The target was a heavy-metal-associated domain-containing protein from Eubacteriales.

Target sequence: MQKKFKIEVDCANCAAKIETAIKALPGVKNASVSFMAQKLLLEADDDKFDAVLKDAVKTAKKVEPDFEIEL

Starting antibody Fv (heavy chain H:, light chain L:, each numbered sequentially): VH: EVQLVESGGGLVQPGGSLRLSCAASGFTLSFYRIHWVRQAPGKGLEWVASIDLLLDETSYADSVKGRFTISADTSKNTAYLQMNSLRAEDTAVYYCARLHSGRYPLRGGLRRHKRDYWGQGTLVTVSS VL: DIQMTQSPSSLSASVGDRVTITCRASQSISYGLAWYQQKPGKAPKLLIYSASNLQSGVPSRFSGSRSGTDFTLTISSLQPEDFATYYCQQRRYLPYTFGQGTKVEIK

This is the structural model for those sequences.
């Protein structure tokens, strides 16, 4: 399963740090965080997607406290 | 649409207890930090407490530590403020709020549409 | 905890006046400062976030600025609907403390 989410990130370097951290998480098949598009792309197995998404959002908030996502 | 609705306010005697509720709709409460902010009659705003279920974090103002407990029930999408050992100075309108993170400057030239969401408030009166 | 010293506590102004309100943080909060407008019986309304970013739907006569730990809200030409109480809030470190408020009244 692959989904795109509207997000808020404050800079391109912030987006890059978040993307790197999400890509390192267990269960993430693909991820991208675009500063210009203000989007998170996340791919994971269907049965694990909700858990992987929760971990990704948690990780993003730890890396960048101003990170926000529309869920 | 995102909404927060407080309830549970009322009249209580000093030393008493009261539980406030903050019912959330239009978003999943466990992904956002929820704050309680209060305002005594004719006075300014005072931050009281917050909970972030995702980060497993709670925080309290010094004025309420040990007396107030913030919690949430994800199955009801509702946050709570348990207020014990109430004092006259706790008399206030209590708001719950979802405050966006605005700690860092905007970079890269993009405008953002950050929003706060506040409830209407619930009045707590602590009086003999 | 970070103390927010807001001034003045009140001011009287006429429609069309330029109004300036200040907050000073007791330590660095970077750009983690918000400005609110509050009218009687209503919840606070966000005007400015991250010290200088105008919230969507807020008139451009409102602006915010930062110099170190000193923050300023400016209303360039006061309108009848701007008579309200204004608060700053720091959002860098919990607890997210508020300034004492500034009541802007009609002269």

All structures and binding outcomes here were predicted by computation rather than measured.

The first trial combined H:p.Ser101Phe, H:p.Arg107Pro, H:p.His113Asn and H:p.Lys114Arg. Predicted binding improved, and this variant became the parent sequence. H:Pro107 rested against target Phe35, which arginine had only grazed, while H:Arg114 preserved the salt bridges to target Glu8 and Asp10. Proline's ring suits an aromatic neighbour, although no edit was tested alone.

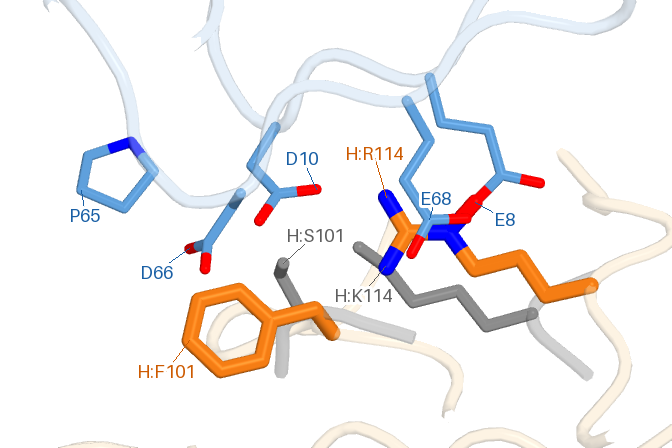
H:p.Lys114Arg and H:p.Ser101Phe, with old side chains gray, new ones orange, and target residues, including Glu8, Asp10 and Glu68, blue. Here and below, any dashes link polar atoms that lie close in one sampled model; the text follows the consensus of the predictions, so the two can differ.

The second trial, H:p.Leu54Thr with H:p.Leu110Ala, weakened the modelled interaction and was discarded. H:Leu54 had lain against target Lys54, Val57 and Lys58. Threonine traded the first of these for target Lys61 and probably buried less nonpolar surface. H:Ala110 lost a faint contact with target Met36.

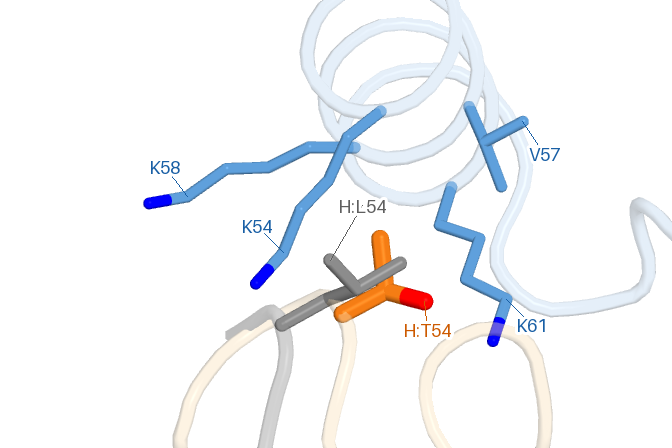
H:p.Leu54Thr beside target Lys54, Val57, Lys58 and Lys61.

Next, H:p.His100Phe, H:p.Gly102Ser, H:p.Leu110Ile and H:p.Arg114Tyr left predicted binding essentially unchanged, so the parent sequence stood. H:Ser102 hydrogen-bonded to target Asp10, and H:Ile110 reached target Phe35, Met36 and Gln38. These gains may have offset losing H:Arg114's salt bridges and H:His100's hydrogen bond to target Glu68.

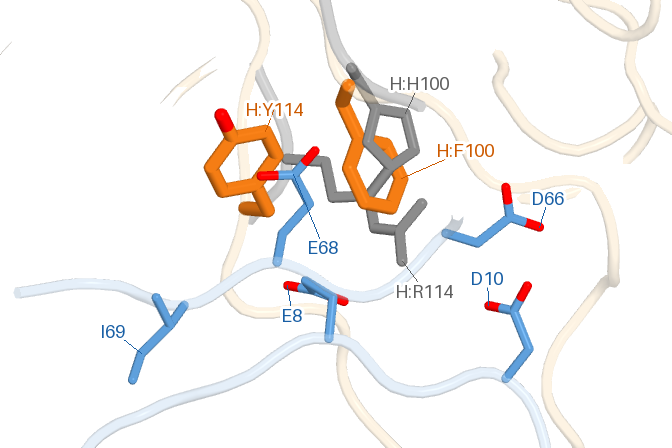
H:p.Arg114Tyr and H:p.His100Phe near target Glu8, Asp10 and Glu68.

With H:p.Arg103Thr, H:p.Tyr104Arg, H:p.Arg112His and H:p.Arg114Tyr, predicted affinity was lower, and the set was dropped. The replaced arginines had formed salt bridges with target Glu8, Asp10 and Asp66. Their successors offered hydrogen bonds, perhaps too little compensation for removing so much charge pairing at once.

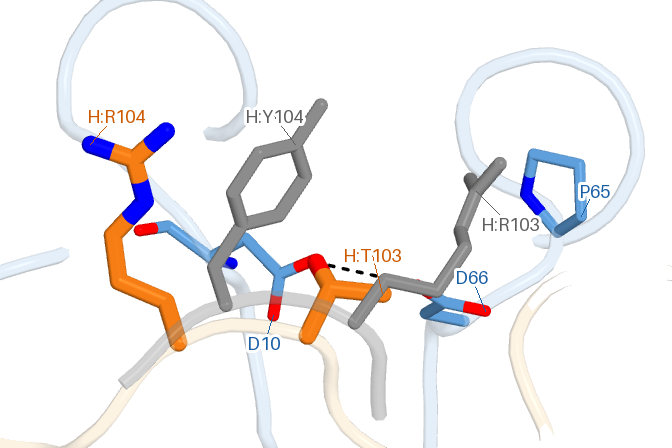
H:p.Arg103Thr and H:p.Tyr104Arg with target Asp10, Pro65 and Asp66.

The fifth trial introduced H:p.Phe31Ser, H:p.Leu55Phe, H:p.Phe101Tyr and H:p.Arg114Lys. It was predicted to be very harmful and was rejected. The variant could not be placed reliably, leaving its contacts unknown. H:Phe31 had covered target Lys54, Val57 and Leu71, a role that small, polar serine seemed unlikely to fill.

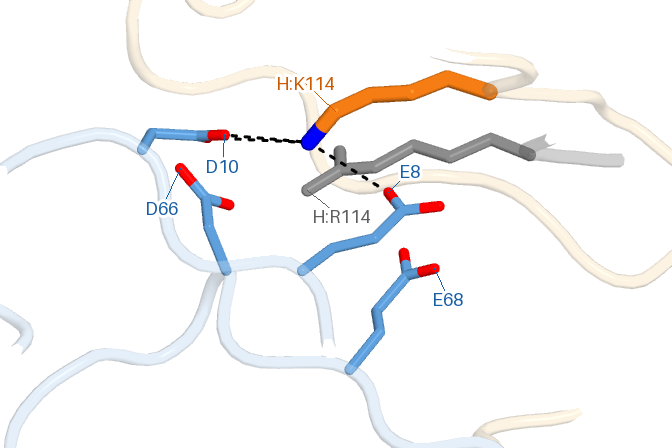
H:p.Arg114Lys with target Glu8, Asp10, Asp66 and Glu68.

Pairing H:p.His100Lys with H:p.Leu110Ile strengthened the modelled interaction, and both edits were kept. H:Lys100 exchanged histidine's hydrogen bond to target Glu68 for a salt bridge to target Glu8. H:Ile110 nestled against target Phe35, Met36 and Gln38, where leucine had merely brushed the methionine. Better charge pairing and a closer fit could both have contributed.

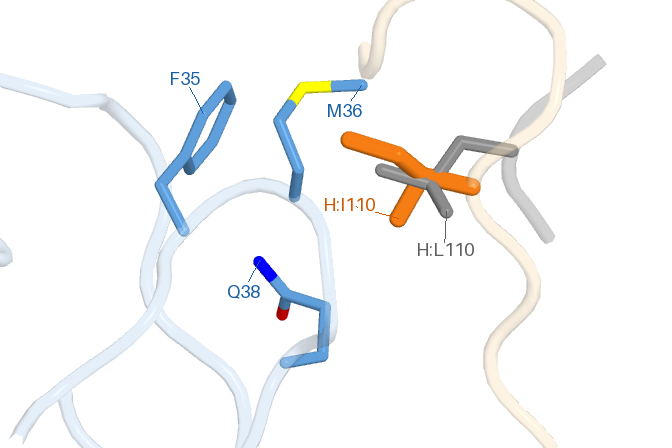
H:p.Leu110Ile beside target Phe35, Met36 and Gln38.

H:p.Leu99Tyr and H:p.Gly102Tyr together were predicted to be harmless but offered no advance, and were not retained. Like the residues they replaced, neither tyrosine engaged the target firmly. H:Arg98 gained a salt bridge to target Glu68, while H:Arg103 lost a backbone hydrogen bond to target Asp10.

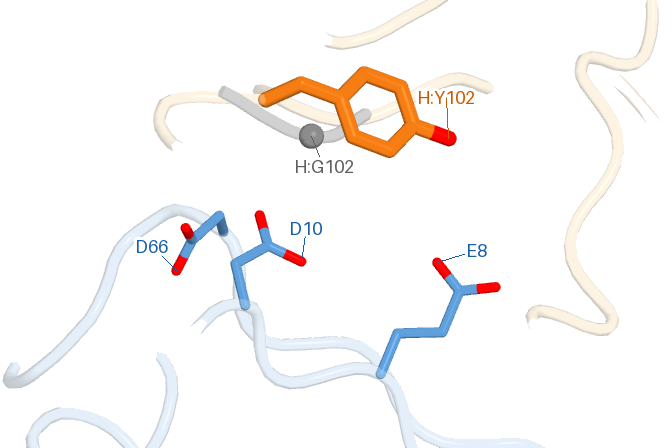
H:p.Gly102Tyr near target Glu8, Asp10 and Asp66.

In the eighth trial, H:p.Asp52Thr and H:p.Arg103Gly sharply reduced predicted binding and were discarded. Salt bridges vanished between H:Asp52 and target Lys61, and between H:Arg103 and target Glu64 and Asp66. Neutral replacements thus gave up both basic and acidic partners, and the two costs could not be separated.

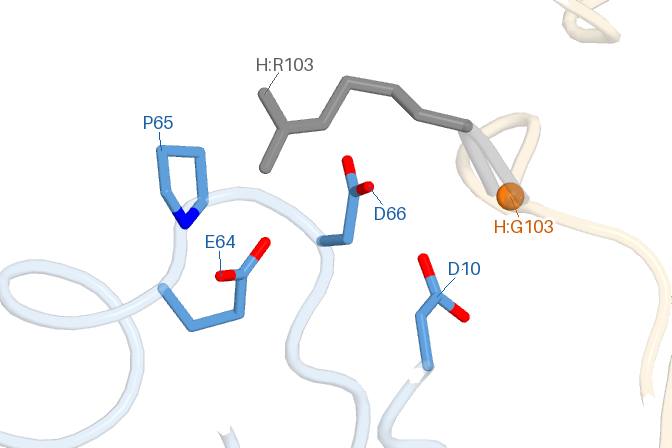
H:p.Arg103Gly with target Asp10, Glu64 and Asp66.

H:p.Leu53Pro, H:p.Gly102Ser, H:p.Arg103Thr and H:p.Arg112His followed. Predicted affinity was higher, and all entered the parent sequence. H:Ser102 supplied a hydrogen bond to target Asp10, and H:Arg33 formed a salt bridge with target Asp66, while H:Pro53 stayed off the interface. Both replaced arginines lost their salt bridges, so the contacts explained the gain poorly. H:Arg103's dispensability here suggested that losing H:Asp52 had mattered in the preceding trial.

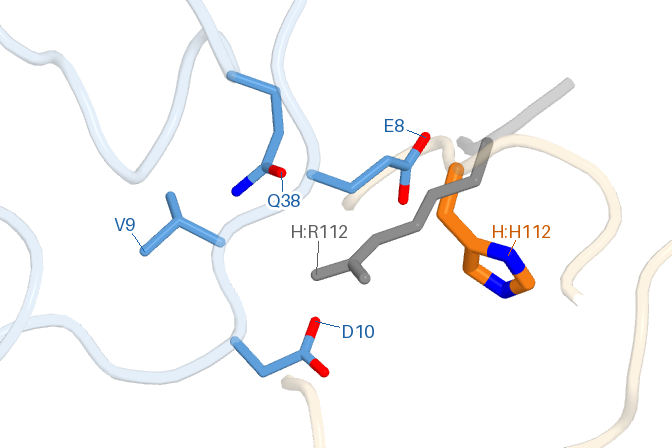
H:p.Arg112His beside target Glu8, Val9 and Asp10.

The modelled interaction for H:p.Phe101Pro with H:p.Tyr104Val was weaker, and neither edit was kept. H:Tyr104 had spanned target Asp10 and Cys11, whereas the smaller valine reached only the aspartate. H:Pro101 remained peripheral, and H:Arg33 lost its bonds to target Pro65 and Asp66. New contacts elsewhere apparently did not compensate.

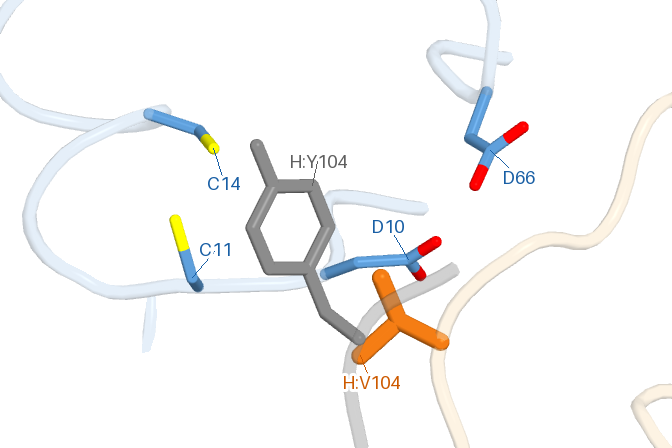
H:p.Tyr104Val near target Asp10, Cys11 and Cys14.

The eleventh trial, H:p.Leu55Tyr with H:p.Phe101Ile, gave much lower predicted affinity and was rejected. H:Tyr55 kept leucine's contacts with target Lys58 and Lys61 and added Lys62, while H:Ile101 engaged target Asp66. Although H:Tyr104 left target Asp10, the contacts did not account for so large a decline.

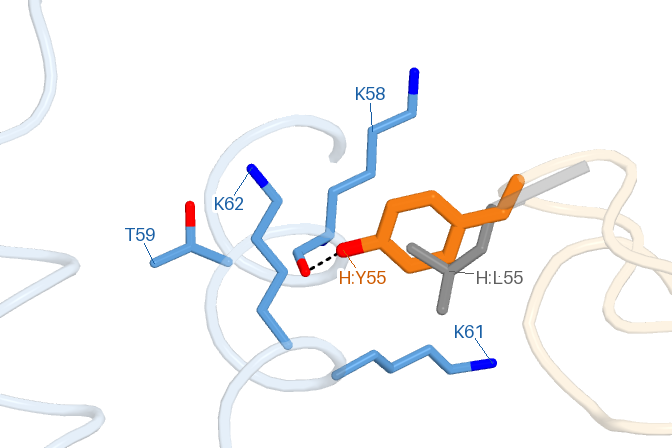
H:p.Leu55Tyr beside target Lys58, Lys61 and Lys62.

After H:p.Tyr104Lys and H:p.His112Lys, predicted binding was greatly reduced, and the parent sequence stood. H:Lys104 lacked tyrosine's contact with target Cys11, H:Lys112 lacked histidine's with target Glu8, and H:Lys100 and H:Ser102 lost their bonds to target Asp10. Even on this acidic surface, positive charge seemed no substitute for fit.

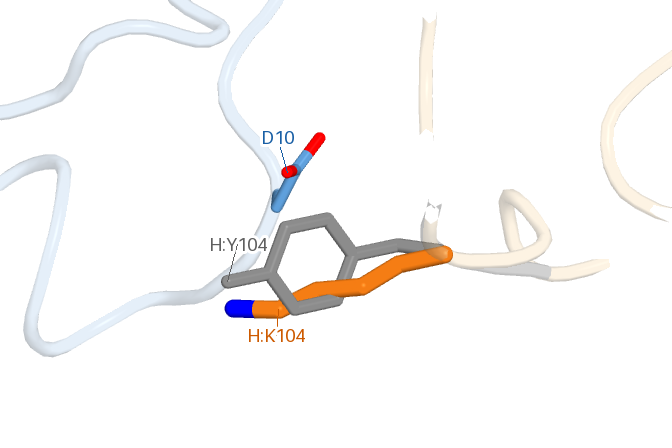
H:p.Tyr104Lys near target Asp10, with the old binder superimposed on the new pose.

H:p.Tyr32Asn, H:p.Leu54Tyr, H:p.Pro105Val and H:p.Asn113Ser were jointly predicted to be very harmful and were dropped. No trustworthy binding arrangement emerged. Previously, H:Tyr32 had hydrogen-bonded to the backbone of target Ile69, H:Leu54 had fitted against the helix around target Val57, and H:Asn113 had bonded to target Glu8. Disturbing any of these might have been responsible.

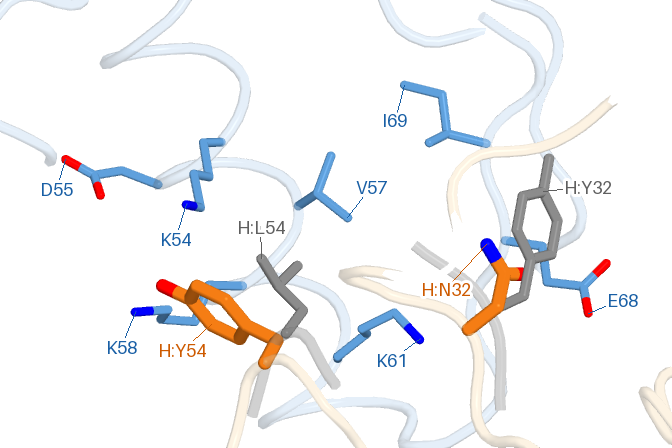
H:p.Leu54Tyr and H:p.Tyr32Asn superimposed on the earlier pose, with target Val57, Lys58, Glu68 and Ile69.

The fourteenth trial comprised H:p.Ser102His, H:p.Tyr104Met, H:p.Leu106Tyr and H:p.His112Lys. The modelled interaction became far weaker, and nothing was retained. The binder shifted, leaving H:Met104, H:Tyr106 and H:Lys112 without steady partners where their predecessors had met target Glu8, Asp10 and Cys11. H:His102 traded serine's bond to target Asp10 for a backbone bond to target Asp66.

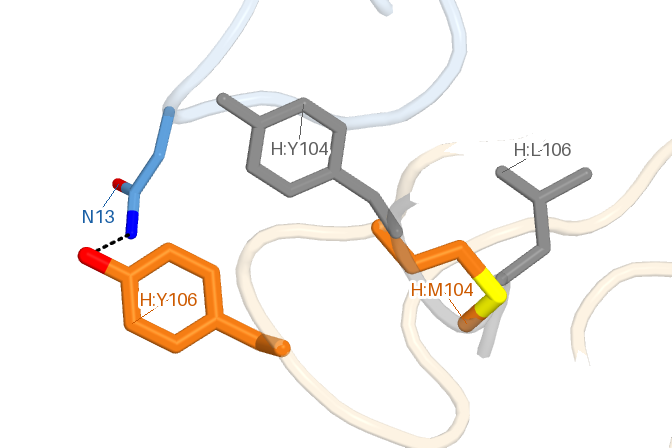
H:p.Leu106Tyr and H:p.Tyr104Met near target Asn13, with the old binder superimposed on the new pose.

Combining H:p.Asp52Leu, H:p.Tyr104Arg, H:p.Asn113Asp and L:p.Tyr93Ser lowered predicted affinity steeply, so the set was discarded. H:Leu52 could not maintain the salt bridge to target Lys61, and H:Arg104 missed target Cys11. H:Asp113 replaced a hydrogen-bonding amide with negative charge beside target Glu8 and Glu70, probably causing repulsion. L:Ser93, like its predecessor, had no steady target partner.

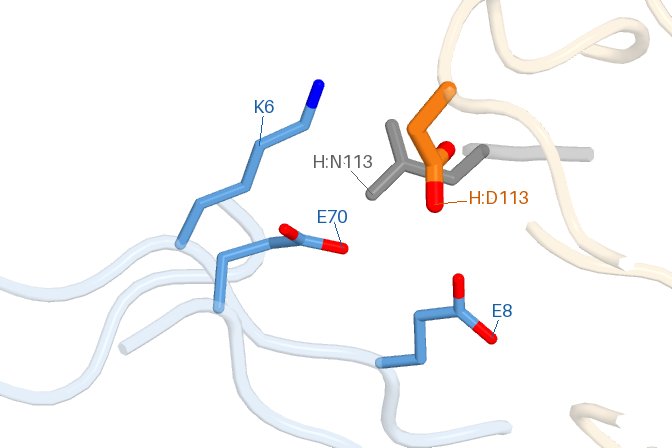
H:p.Asn113Asp beside target Lys6, Glu8 and Glu70.

The sixteenth trial made H:p.Ser30Leu, H:p.Leu106Val, L:p.Asn53Thr and L:p.Tyr96Phe. These were predicted to be helpful together and were adopted. H:Leu30 reached target Lys54, plausibly exploiting its hydrocarbon stem as serine could not, while H:Val106 loosened the contact with target Asp10. Neither light-chain position engaged the target. Salt bridges also rearranged, with H:Arg98 and H:Lys100 pairing with target Glu68 and Glu8 as H:Arg33 released target Asp66.

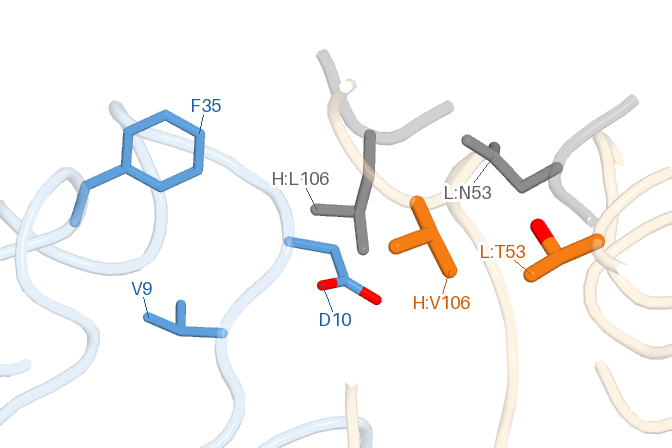
H:p.Leu106Val and L:p.Asn53Thr with target Val9, Asp10 and Phe35.

That variant was the best overall, with a confidently modelled interface and far higher predicted affinity than the starting design: VH: EVQLVESGGGLVQPGGSLRLSCAASGFTLLFYRIHWVRQAPGKGLEWVASIDPLLDETSYADSVKGRFTISADTSKNTAYLQMNSLRAEDTAVYYCARLKFSTYPVPGGIRHNRRDYWGQGTLVTVSS VL: DIQMTQSPSSLSASVGDRVTITCRASQSISYGLAWYQQKPGKAPKLLIYSASTLQSGVPSRFSGSRSGTDFTLTISSLQPEDFATYYCQQRRYLPFTFGQGTKVEIK

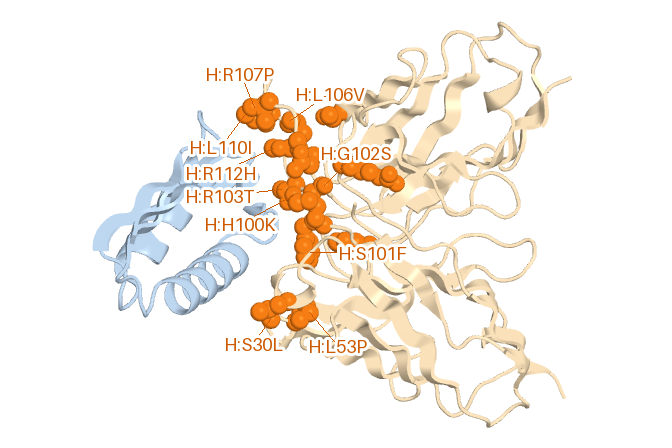
The whole final complex, with the target pale blue, the binder pale orange and side chains differing from the start as orange spheres.

Overall, the predictions favored a heavy chain that matched contrasting surfaces. Around the target's lysine-rich helix, they favored nonpolar H:Leu30, H:Phe31, H:Leu54 and H:Leu55, with acidic H:Asp52 opposite target Lys61 and H:Tyr32 bonding to the backbone of target Ile69. Across target Glu8, Asp10, Asp66, Glu68 and Glu70, they favored cationic H:Arg98, H:Lys100 and H:Arg115, mixed with hydrogen-bonding H:Thr103, H:His112 and H:Asn113. Aromatic H:Tyr104 lay over target Cys11 and Cys14, while nonpolar H:Pro107 and H:Ile110 met target Phe35 and Gln38.

The predictions disfavored sets that replaced H:Asp52, H:Leu54 or H:Tyr104, or that substituted an aromatic ring for H:Leu55, lysine for H:His112 or an acid for H:Asn113. Because every trial combined edits, these preferences remained inferences.